Client: My target is the UPF0201 protein K9W46_00340 from Heimdallarchaeum, possibly just one domain of it.

Target sequence: MTLTISVKTPIYPTEEKEKIEKCFENLFDKKIKLKLIKEGENNFLYSSNIGIGLLKRIFSDIRQKKFLDTVRACAVIEDEYTLLLYLHKQALYSKRIAVVTEDTSSPFGHVEIRLQTEKNTAEEILDWLAPKTEKGKELSPRSFREIYSFS

Starting nanobody: QVQLVESGGGLVQAGGSLRLSCAASGRLSSRYSFGWFRQAPGKEREIVGAIRWFGGSTYYADSVRGRVTISRDYAQNTVYLQMNSLKPEDTAVYYCAAGRHRYFKEVINPDSYDYWGQGTQVTVSS

Predicted starting complex, target first:
């Protein structure tokens, strides 16, 4: 498996790095250290060493809440091998996972989840994560264990 | 429902620098990208570069790569184009555009953008 998972989120003067790290720990039961980086006018918190537990939680939650169509509509293909998802930051502060929709206000930005592969395309990753549905059901049911076949 | 206003254009000597601003009003989401385009008299409108609003991915045309930087300020709802080492051939009207792009590669196509600013003139004298 050569799937890389990274997270990136802007941080403003009214926010605290440790509080954001704690939010990830609370949701994923795994301590995370975020690095402060600067890009242009903005400061960001970033980590490239995100375990698949984050993605397992997202995979489960979007099926349980029946958000597959929403995730598919909101996912971004940055290039052929890079898929981006955005989590609602205010939901994160409330210890919930919510994928950003077209209608979501974003005064503090959102948490970017970057999924990057070397051989499998971003479209294939999206089709695994959020397959097309009919009447609310997956047309091709997928399992989380398929993640181990991605390279 | 997104309105774009460019500013910062003007006359500058070759070798100089200029920063253009594109102030956006309206609702922006994860799929929005901003493109900077330019059009010289008698030429087709061409991409200068683009930036994903939330993700920060950037694209720069080969003719300007290394000389321009696109950035964004979430608090001001504004996208910037910093241009350095300007040449007379950079003389053009510069346009800011916004569109919703699932695939970032779409940003190079002006037809993929739904909203356009009025343009701001940049003139580079030798």
């Amino acid at each position: 498996m050569t799937l890389t998972i990274s997270v990136k989120t802007p941080i403003y003067p009214t926010e605290e790095k440790e509080k954001i790290e704690k939010c990830f720990e609370n949701l994923f039961d795994k301590k995370i250290k975020l690095k402060l980086i600067k890009e242009g006018e903005n400061n960001f918190l970033y980590s490239s060493n995100i375990g698949i537990g984050l993605l397992k939680r997202i995979f489960s939650d979007i099926r349980q809440k029946k958000f597959l169509d929403t995730v598919r509509a909101c996912a971004v293909i940055e290039d052929e091998y890079t898929l981006l998802l955005y989590l609602h930051k205010q939901a994160l502060y409330s210890k919930r996972i919510a994928v950003v929709t077209e209608d979501t206000s974003s005064p503090f930005g959102h948490v970017e989840i970057r999924l990057q592969t070397e051989k499998n395309t971003a479209e294939e990753i999206l089709d695994w994560l959020a397959p097309k549905t009919e009447k609310g059901k997956e047309l091709s049911p997928r399992s989380f264990r398929e993640i181990y076949s991605f390279s | 429902q997104v309105q774009l206003v460019e500013s910062g254009g003007g006359l500058v000597q070759a070798g100089g620098s200029l920063r253009l601003s594109c102030a956006a009003s309206g609702r922006l989401s994860s799929r929005y990208s901003f493109g900077w385009f330019r059009q010289a008299p008698g030429k087709e409108r061409e991409i200068v570069g683009a930036i994903r609003w939330f993700g920060g991915s950037t694209y720069y045309a080969d003719s300007v790569r290394g000389r321009v930087t696109i950035s964004r300020d979430y608090a001001q709802n504004t996208v910037y184009l910093q241009m350095n080492s300007l040449k007379p051939e950079d003389t053009a009207v510069y346009y800011c555009a916004a569109g919703r792009h699932r695939y970032f590669k779409e940003v190079i196509n002006p037809d993929s953008y739904d909203y356009w600013g009025q343009g701001t003139q940049v003139t580079v004298s030798s």

How does the nanobody sit?

Consultant: Every structure and binding effect here is a model's prediction, not an experimental finding. Numbering is sequential along each chain, without antibody conventions. In CDR3, R102 and F104 form backbone hydrogen bonds with target I77, while R100 makes a salt bridge with target E102. CDR2's F54 rests on target Y86 and H110, CDR1's R31 bonds to the backbone of target A73, and framework Y74 lies against target P10 and Y12. Each round's replacements go into the template, the best nanobody so far.

Client: How should R27S with Y103R affect complex formation?

Consultant: It is predicted to be disfavoured. In the template, CDR1's R27 leans on target D103, while CDR3's Y103 packs against target I77 and hydrogen-bonds to E123. Serine shortens one contact and arginine removes the ring from the other. Either could explain why the variant has no reliable pose.

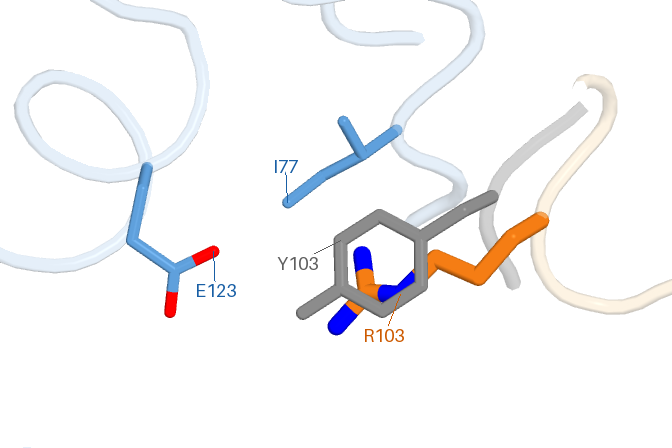
Y103R beside target I77 and E123, with the old side chain gray, the new one orange and target residues blue. Dashes in these pictures mark polar contacts in a single prediction; only those that persist from model to model count as bonds in the text.

Client: Would L28S with S57V bind any differently?

Consultant: Yes, more weakly, in prediction. L28 only grazes target T104, but CDR2's S57 hydrogen-bonds to target E78, which valine's side chain cannot do. With placement uncertain, neither replacement can be singled out.

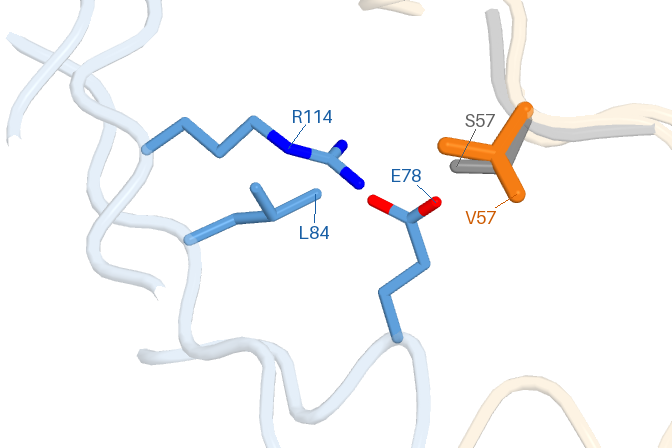
S57V overlaid on the template's pose, near target E78, L84 and R114.

Client: Tighter or looser after S29A with R52A?

Consultant: Looser, the model predicts, with no dependable fit. CDR1's S29 brushes target T101 and E102, and CDR2's R52 brushes target V76 and I77. Both lose their polar groups, but such faint contacts hardly explain the decline.

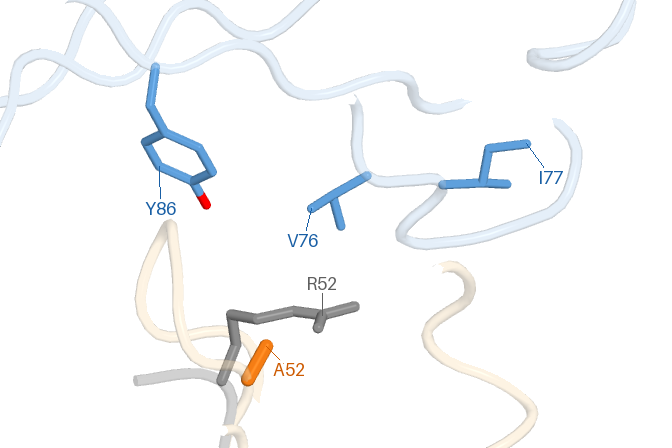
R52A overlaid on the template's pose, near target V76, I77 and Y86.

Client: Up, down or flat for L28E with G55T?

Consultant: Predicted binding is down, and the pose unclear. L28, skimming target T104, becomes acidic beside an already acidic target loop. CDR2's G55, whose backbone bonds to target Y86, gains a branched side chain. Repulsion and crowding are both plausible.

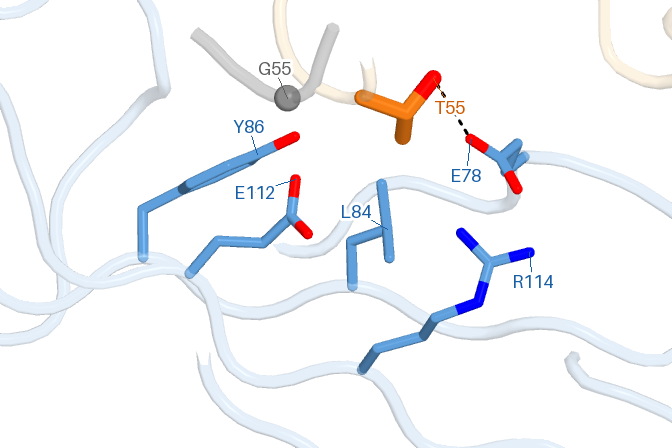
G55T among target E78, L84, Y86 and E112.

Client: What happens with G55P alone?

Consultant: Predicted binding goes down, with no settled placement. Proline stiffens the backbone and lacks an amide hydrogen, so it may spoil the loop shape that lets G55 bond to target Y86.

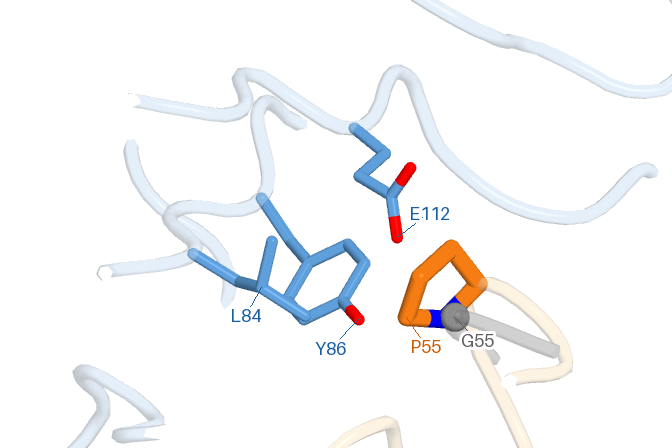
G55P overlaid on the template's pose, near target L84, Y86 and E112.

Client: What is the expected outcome of S29G?

Consultant: Probably improved binding, so this becomes the template. Glycine grazes target T101 and E102 just as serine does, leaving the gain unexplained by contacts. Extra freedom in CDR1 is one possibility.

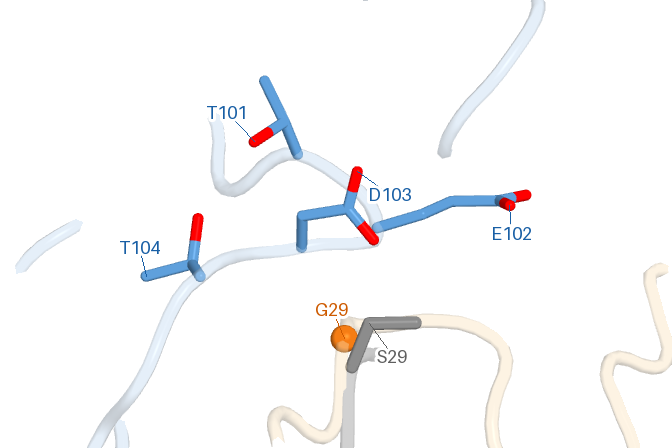
S29G beside the target loop from T101 to T104.

Client: How does complex formation fare with S57P and R102Y?

Consultant: It is predicted to be strongly disfavoured, with no trustworthy pose. Proline removes the hydroxyl that bonds to target E78. The binder's R102 hydrogen-bonds to the backbone of target R72 and packs against I77, and a rigid tyrosine ring may fit poorly there.

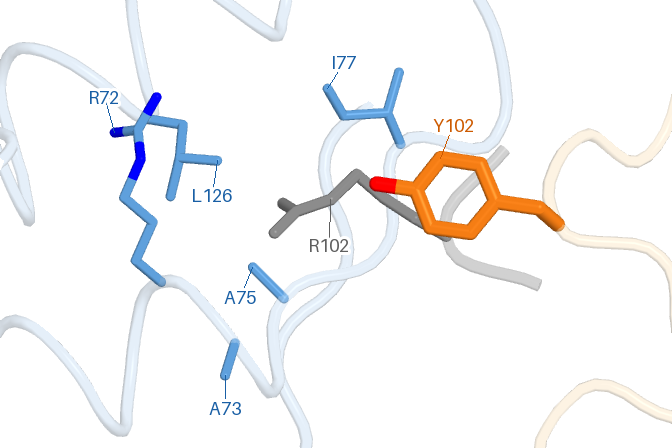
R102Y near target R72, A73, A75 and I77.

Client: Would Y32S with G55R change binding?

Consultant: Yes, it is predicted to be much weaker, and the placement doubtful. CDR1's Y32 has slight contact with target E102, and G55 now only skims target Y86 and E112. Losing the ring might loosen CDR1, or arginine might crowd CDR2.

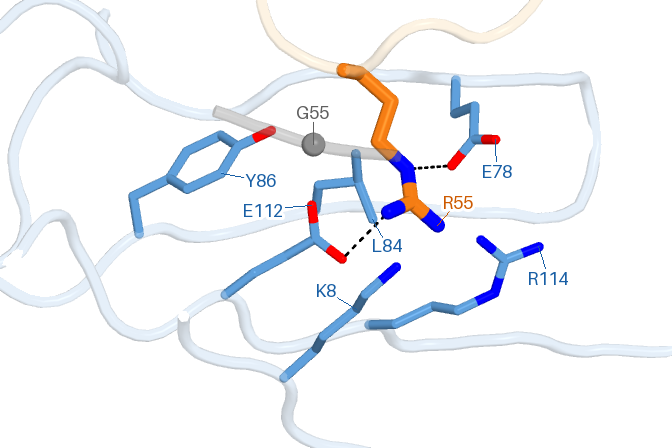
G55R among target K8, E78, Y86 and E112.

Client: Tighter or looser after R27K?

Consultant: Far looser in the model, which cannot place it reliably. R27 rests on target D103, and lysine keeps the positive charge, so that contact gives little explanation for so large a drop.

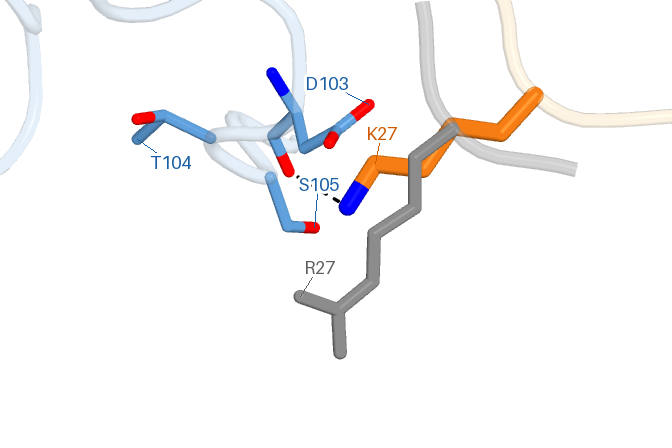
R27K beside target D103, T104 and S105.

Client: Up, down or flat for R52N with Y103L?

Consultant: Sharply down, by prediction, with no convincing pose. In this template R52 packs against target V76 and forms a salt bridge with E78, which short, neutral asparagine cannot reproduce. Leucine could still cover target I77 but lacks Y103's hydroxyl for target E123. Both losses may count.

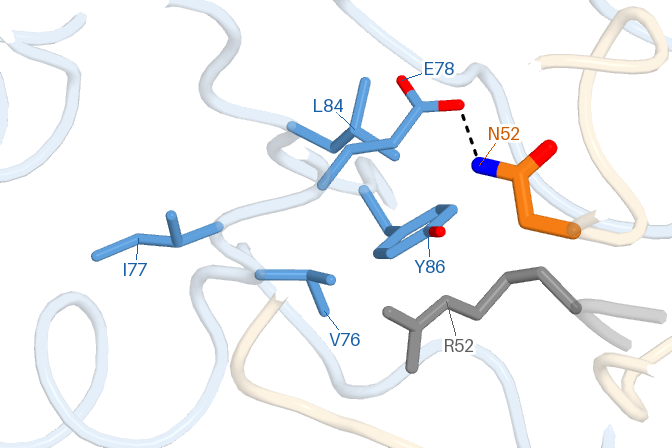
R52N near target V76, E78 and Y86.

Client: What happens with G56A and R102K?

Consultant: Predicted binding falls steeply, and the fit is unresolved. CDR2's G56 lightly touches target K8, E39 and E112, and a methyl group might disturb the loop. Lysine keeps R102's charge but may not reproduce its bond to the backbone of target R72.

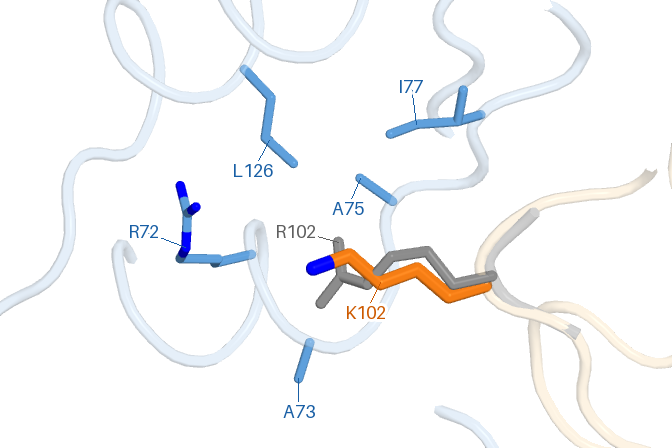
R102K overlaid on the template's pose, near target R72, A75 and I77.

Client: What do you expect from R27K with R102Q?

Consultant: Improved binding is predicted, and both enter the template. K27 rests on target S105 instead of D103. Q102 gives up arginine's packing on target I77 but keeps the backbone pairing with it, and bonds to the backbone of target A75 as well as R72. Elsewhere, the binder's R72 gains a salt bridge with target E39, its D73 sits close to like-charged target E41, and R31 and F54 shed some contacts.

Since R27K alone fares badly, glutamine makes the difference in this pair, perhaps because its neutral amide suits the exposed target backbone.

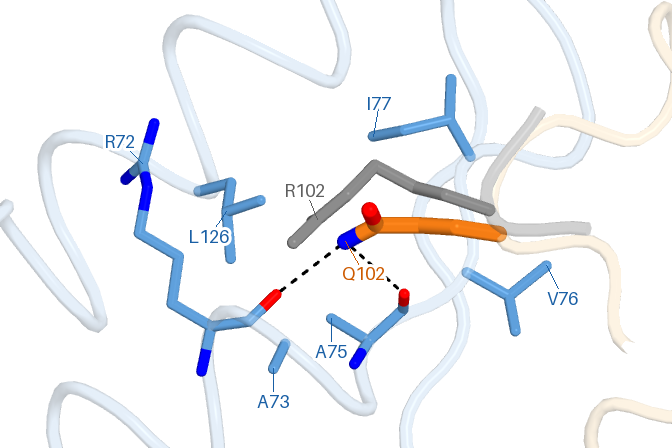
R102Q beside target R72, A75 and I77.

Client: What is predicted for complex formation with G29K?

Consultant: It is strongly disfavoured in the model, with no clear pose. G29 now skims target D103 and T104. Despite the nearby acid, a long lysine may not fit this part of CDR1.

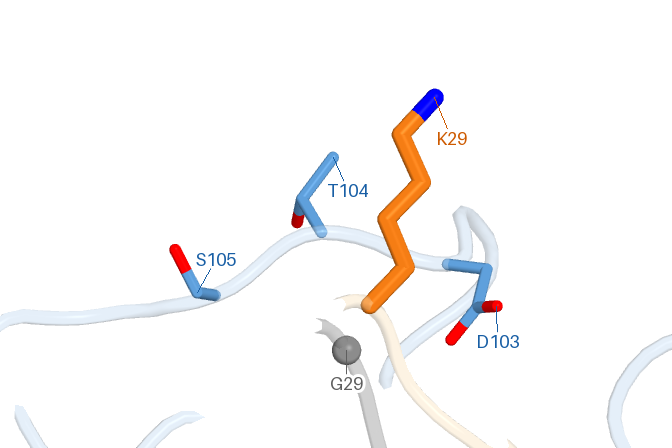
G29K overlaid on the template's pose, near target D103, T104 and S105.

Client: Would G29F with R52N bind differently?

Consultant: Yes, far more weakly, the model suggests, without a firm placement. Phenylalanine adds bulk beside target D103 and T104, while asparagine removes the charge and reach that R52 brings to target E78 and V76. Either could be responsible.

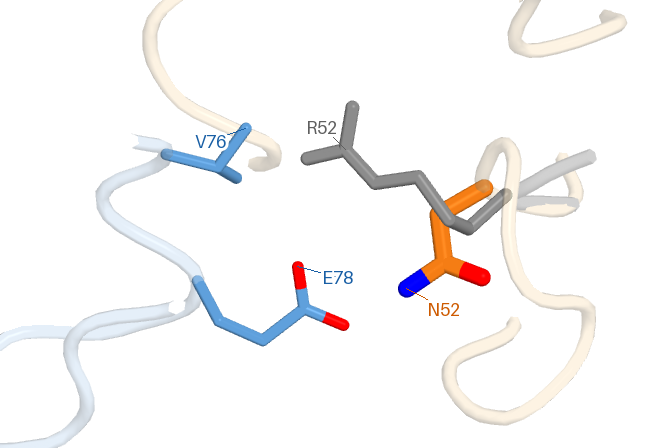
R52N overlaid on the template's pose, near target V76 and E78.

Client: Tighter or looser after G55S?

Consultant: Neither, really, as predicted, so glycine stays. G55 grazes target K8 and E112, whereas serine hydrogen-bonds to target E78. The binder's R31 gains a salt bridge with target D103, but D73 leaves target E41 and Y74 loses its packing on target N42. These shifts may cancel, and a small side chain seems tolerated.

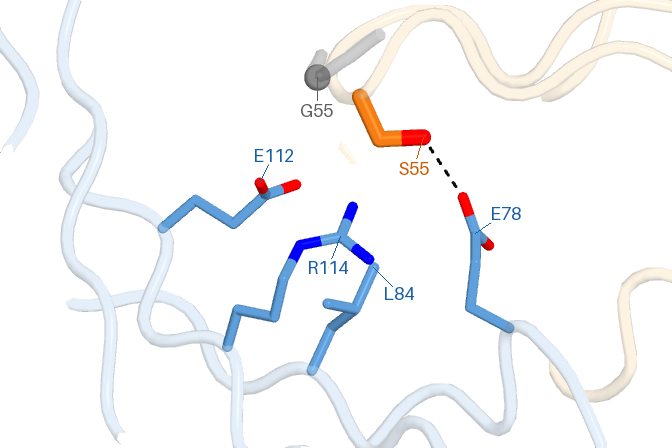
G55S near target E78, L84 and E112.

Client: Up, down or flat for G29S with S57K?

Consultant: Up, in prediction, and both are carried forward. The restored S29 packs on target E102, where glycine only brushes D103 and T104. K57 loses serine's hydrogen bond to target E78 but still lies against it, and its positive charge may suit that acid. The binder's R31 loses contact with target C74. Neither replacement is isolated, and the earlier gain from S29G suggests that position 29 depends on its surroundings.

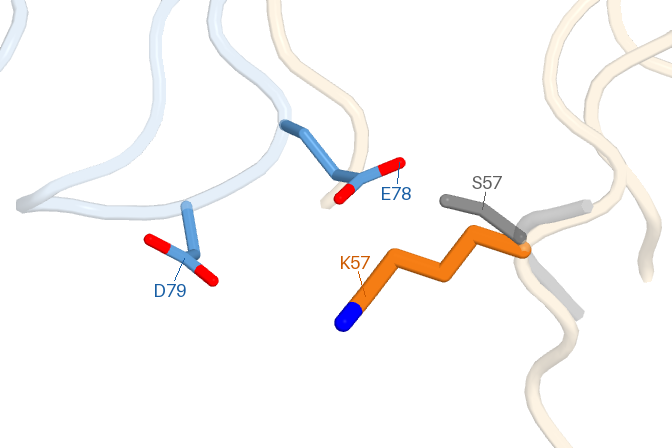
S57K beside target E78 and D79.

Client: What happens with Y32T and R52E?

Consultant: Predicted binding drops heavily, leaving no credible pose. R52 now forms salt bridges with target E78 and E112, hydrogen-bonds to Y86 and packs on V76. Glutamate would probably be repelled by those acids, although shrinking Y32, which grazes target E102, may also contribute.

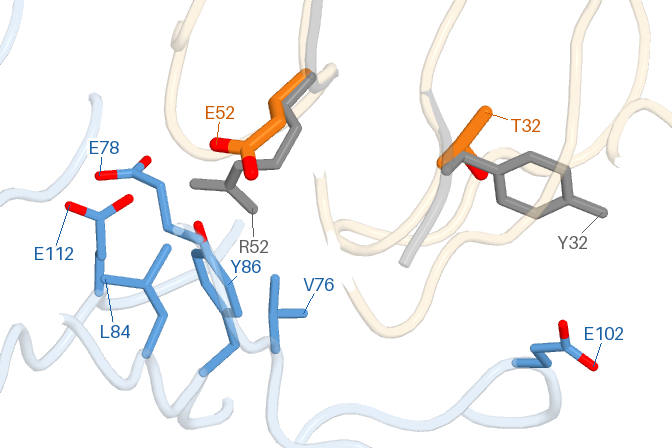
R52E and Y32T overlaid on the template's pose, near target E78, Y86, E102 and E112.

Client: What is the expected outcome of Q102D?

Consultant: Much diminished binding is expected, with the pose uncertain. Q102 bonds to the backbone of target R72 and A75. Aspartate is shorter, negative and unable to donate side-chain hydrogen bonds, so it probably cannot engage those carbonyls.

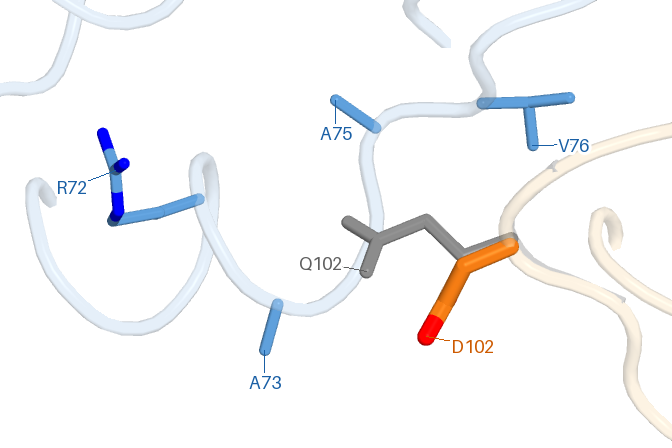
Q102D overlaid on the template's pose, near target R72, A73 and A75.

Client: Which design comes out best overall?

Consultant: The one carrying R27K, S57K and R102Q, with serine back at 29. It is predicted to bind far better than the start, through a confidently modelled interface.

Final nanobody: QVQLVESGGGLVQAGGSLRLSCAASGKLSSRYSFGWFRQAPGKEREIVGAIRWFGGKTYYADSVRGRVTISRDYAQNTVYLQMNSLKPEDTAVYYCAAGRHQYFKEVINPDSYDYWGQGTQVTVSS

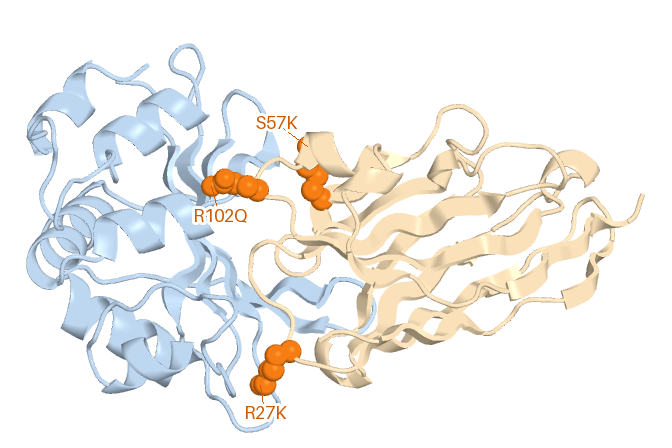
The final complex, with the target pale blue, the binder pale orange and side chains differing from the start as orange spheres.

Client: So what does this target want from a binder?

Consultant: The predictions favor a CDR3 that pairs its backbone with target I77 through positions 102 and 104, with glutamine at 102 bonding to the target backbone and Y103 reaching target I77 and E123. They favor positive side chains facing the target's acids: R52 at E78 and E112, K57 near E78, R31 and R100 at E102, and framework R72 at E39. The binder's aromatic F54 and Y74 cover the patch formed by target Y86, H110, P10 and F44. Several of these are never varied, so their support comes from the modelled contacts alone.

Positions 29 and 55 do best with glycine or serine. The predictions argue against lysine at 29, proline at 55 and aspartate at 102. With less certainty, because those replacements come paired, they also argue against bulk at 29 or 55 and giving up R52 or Y103.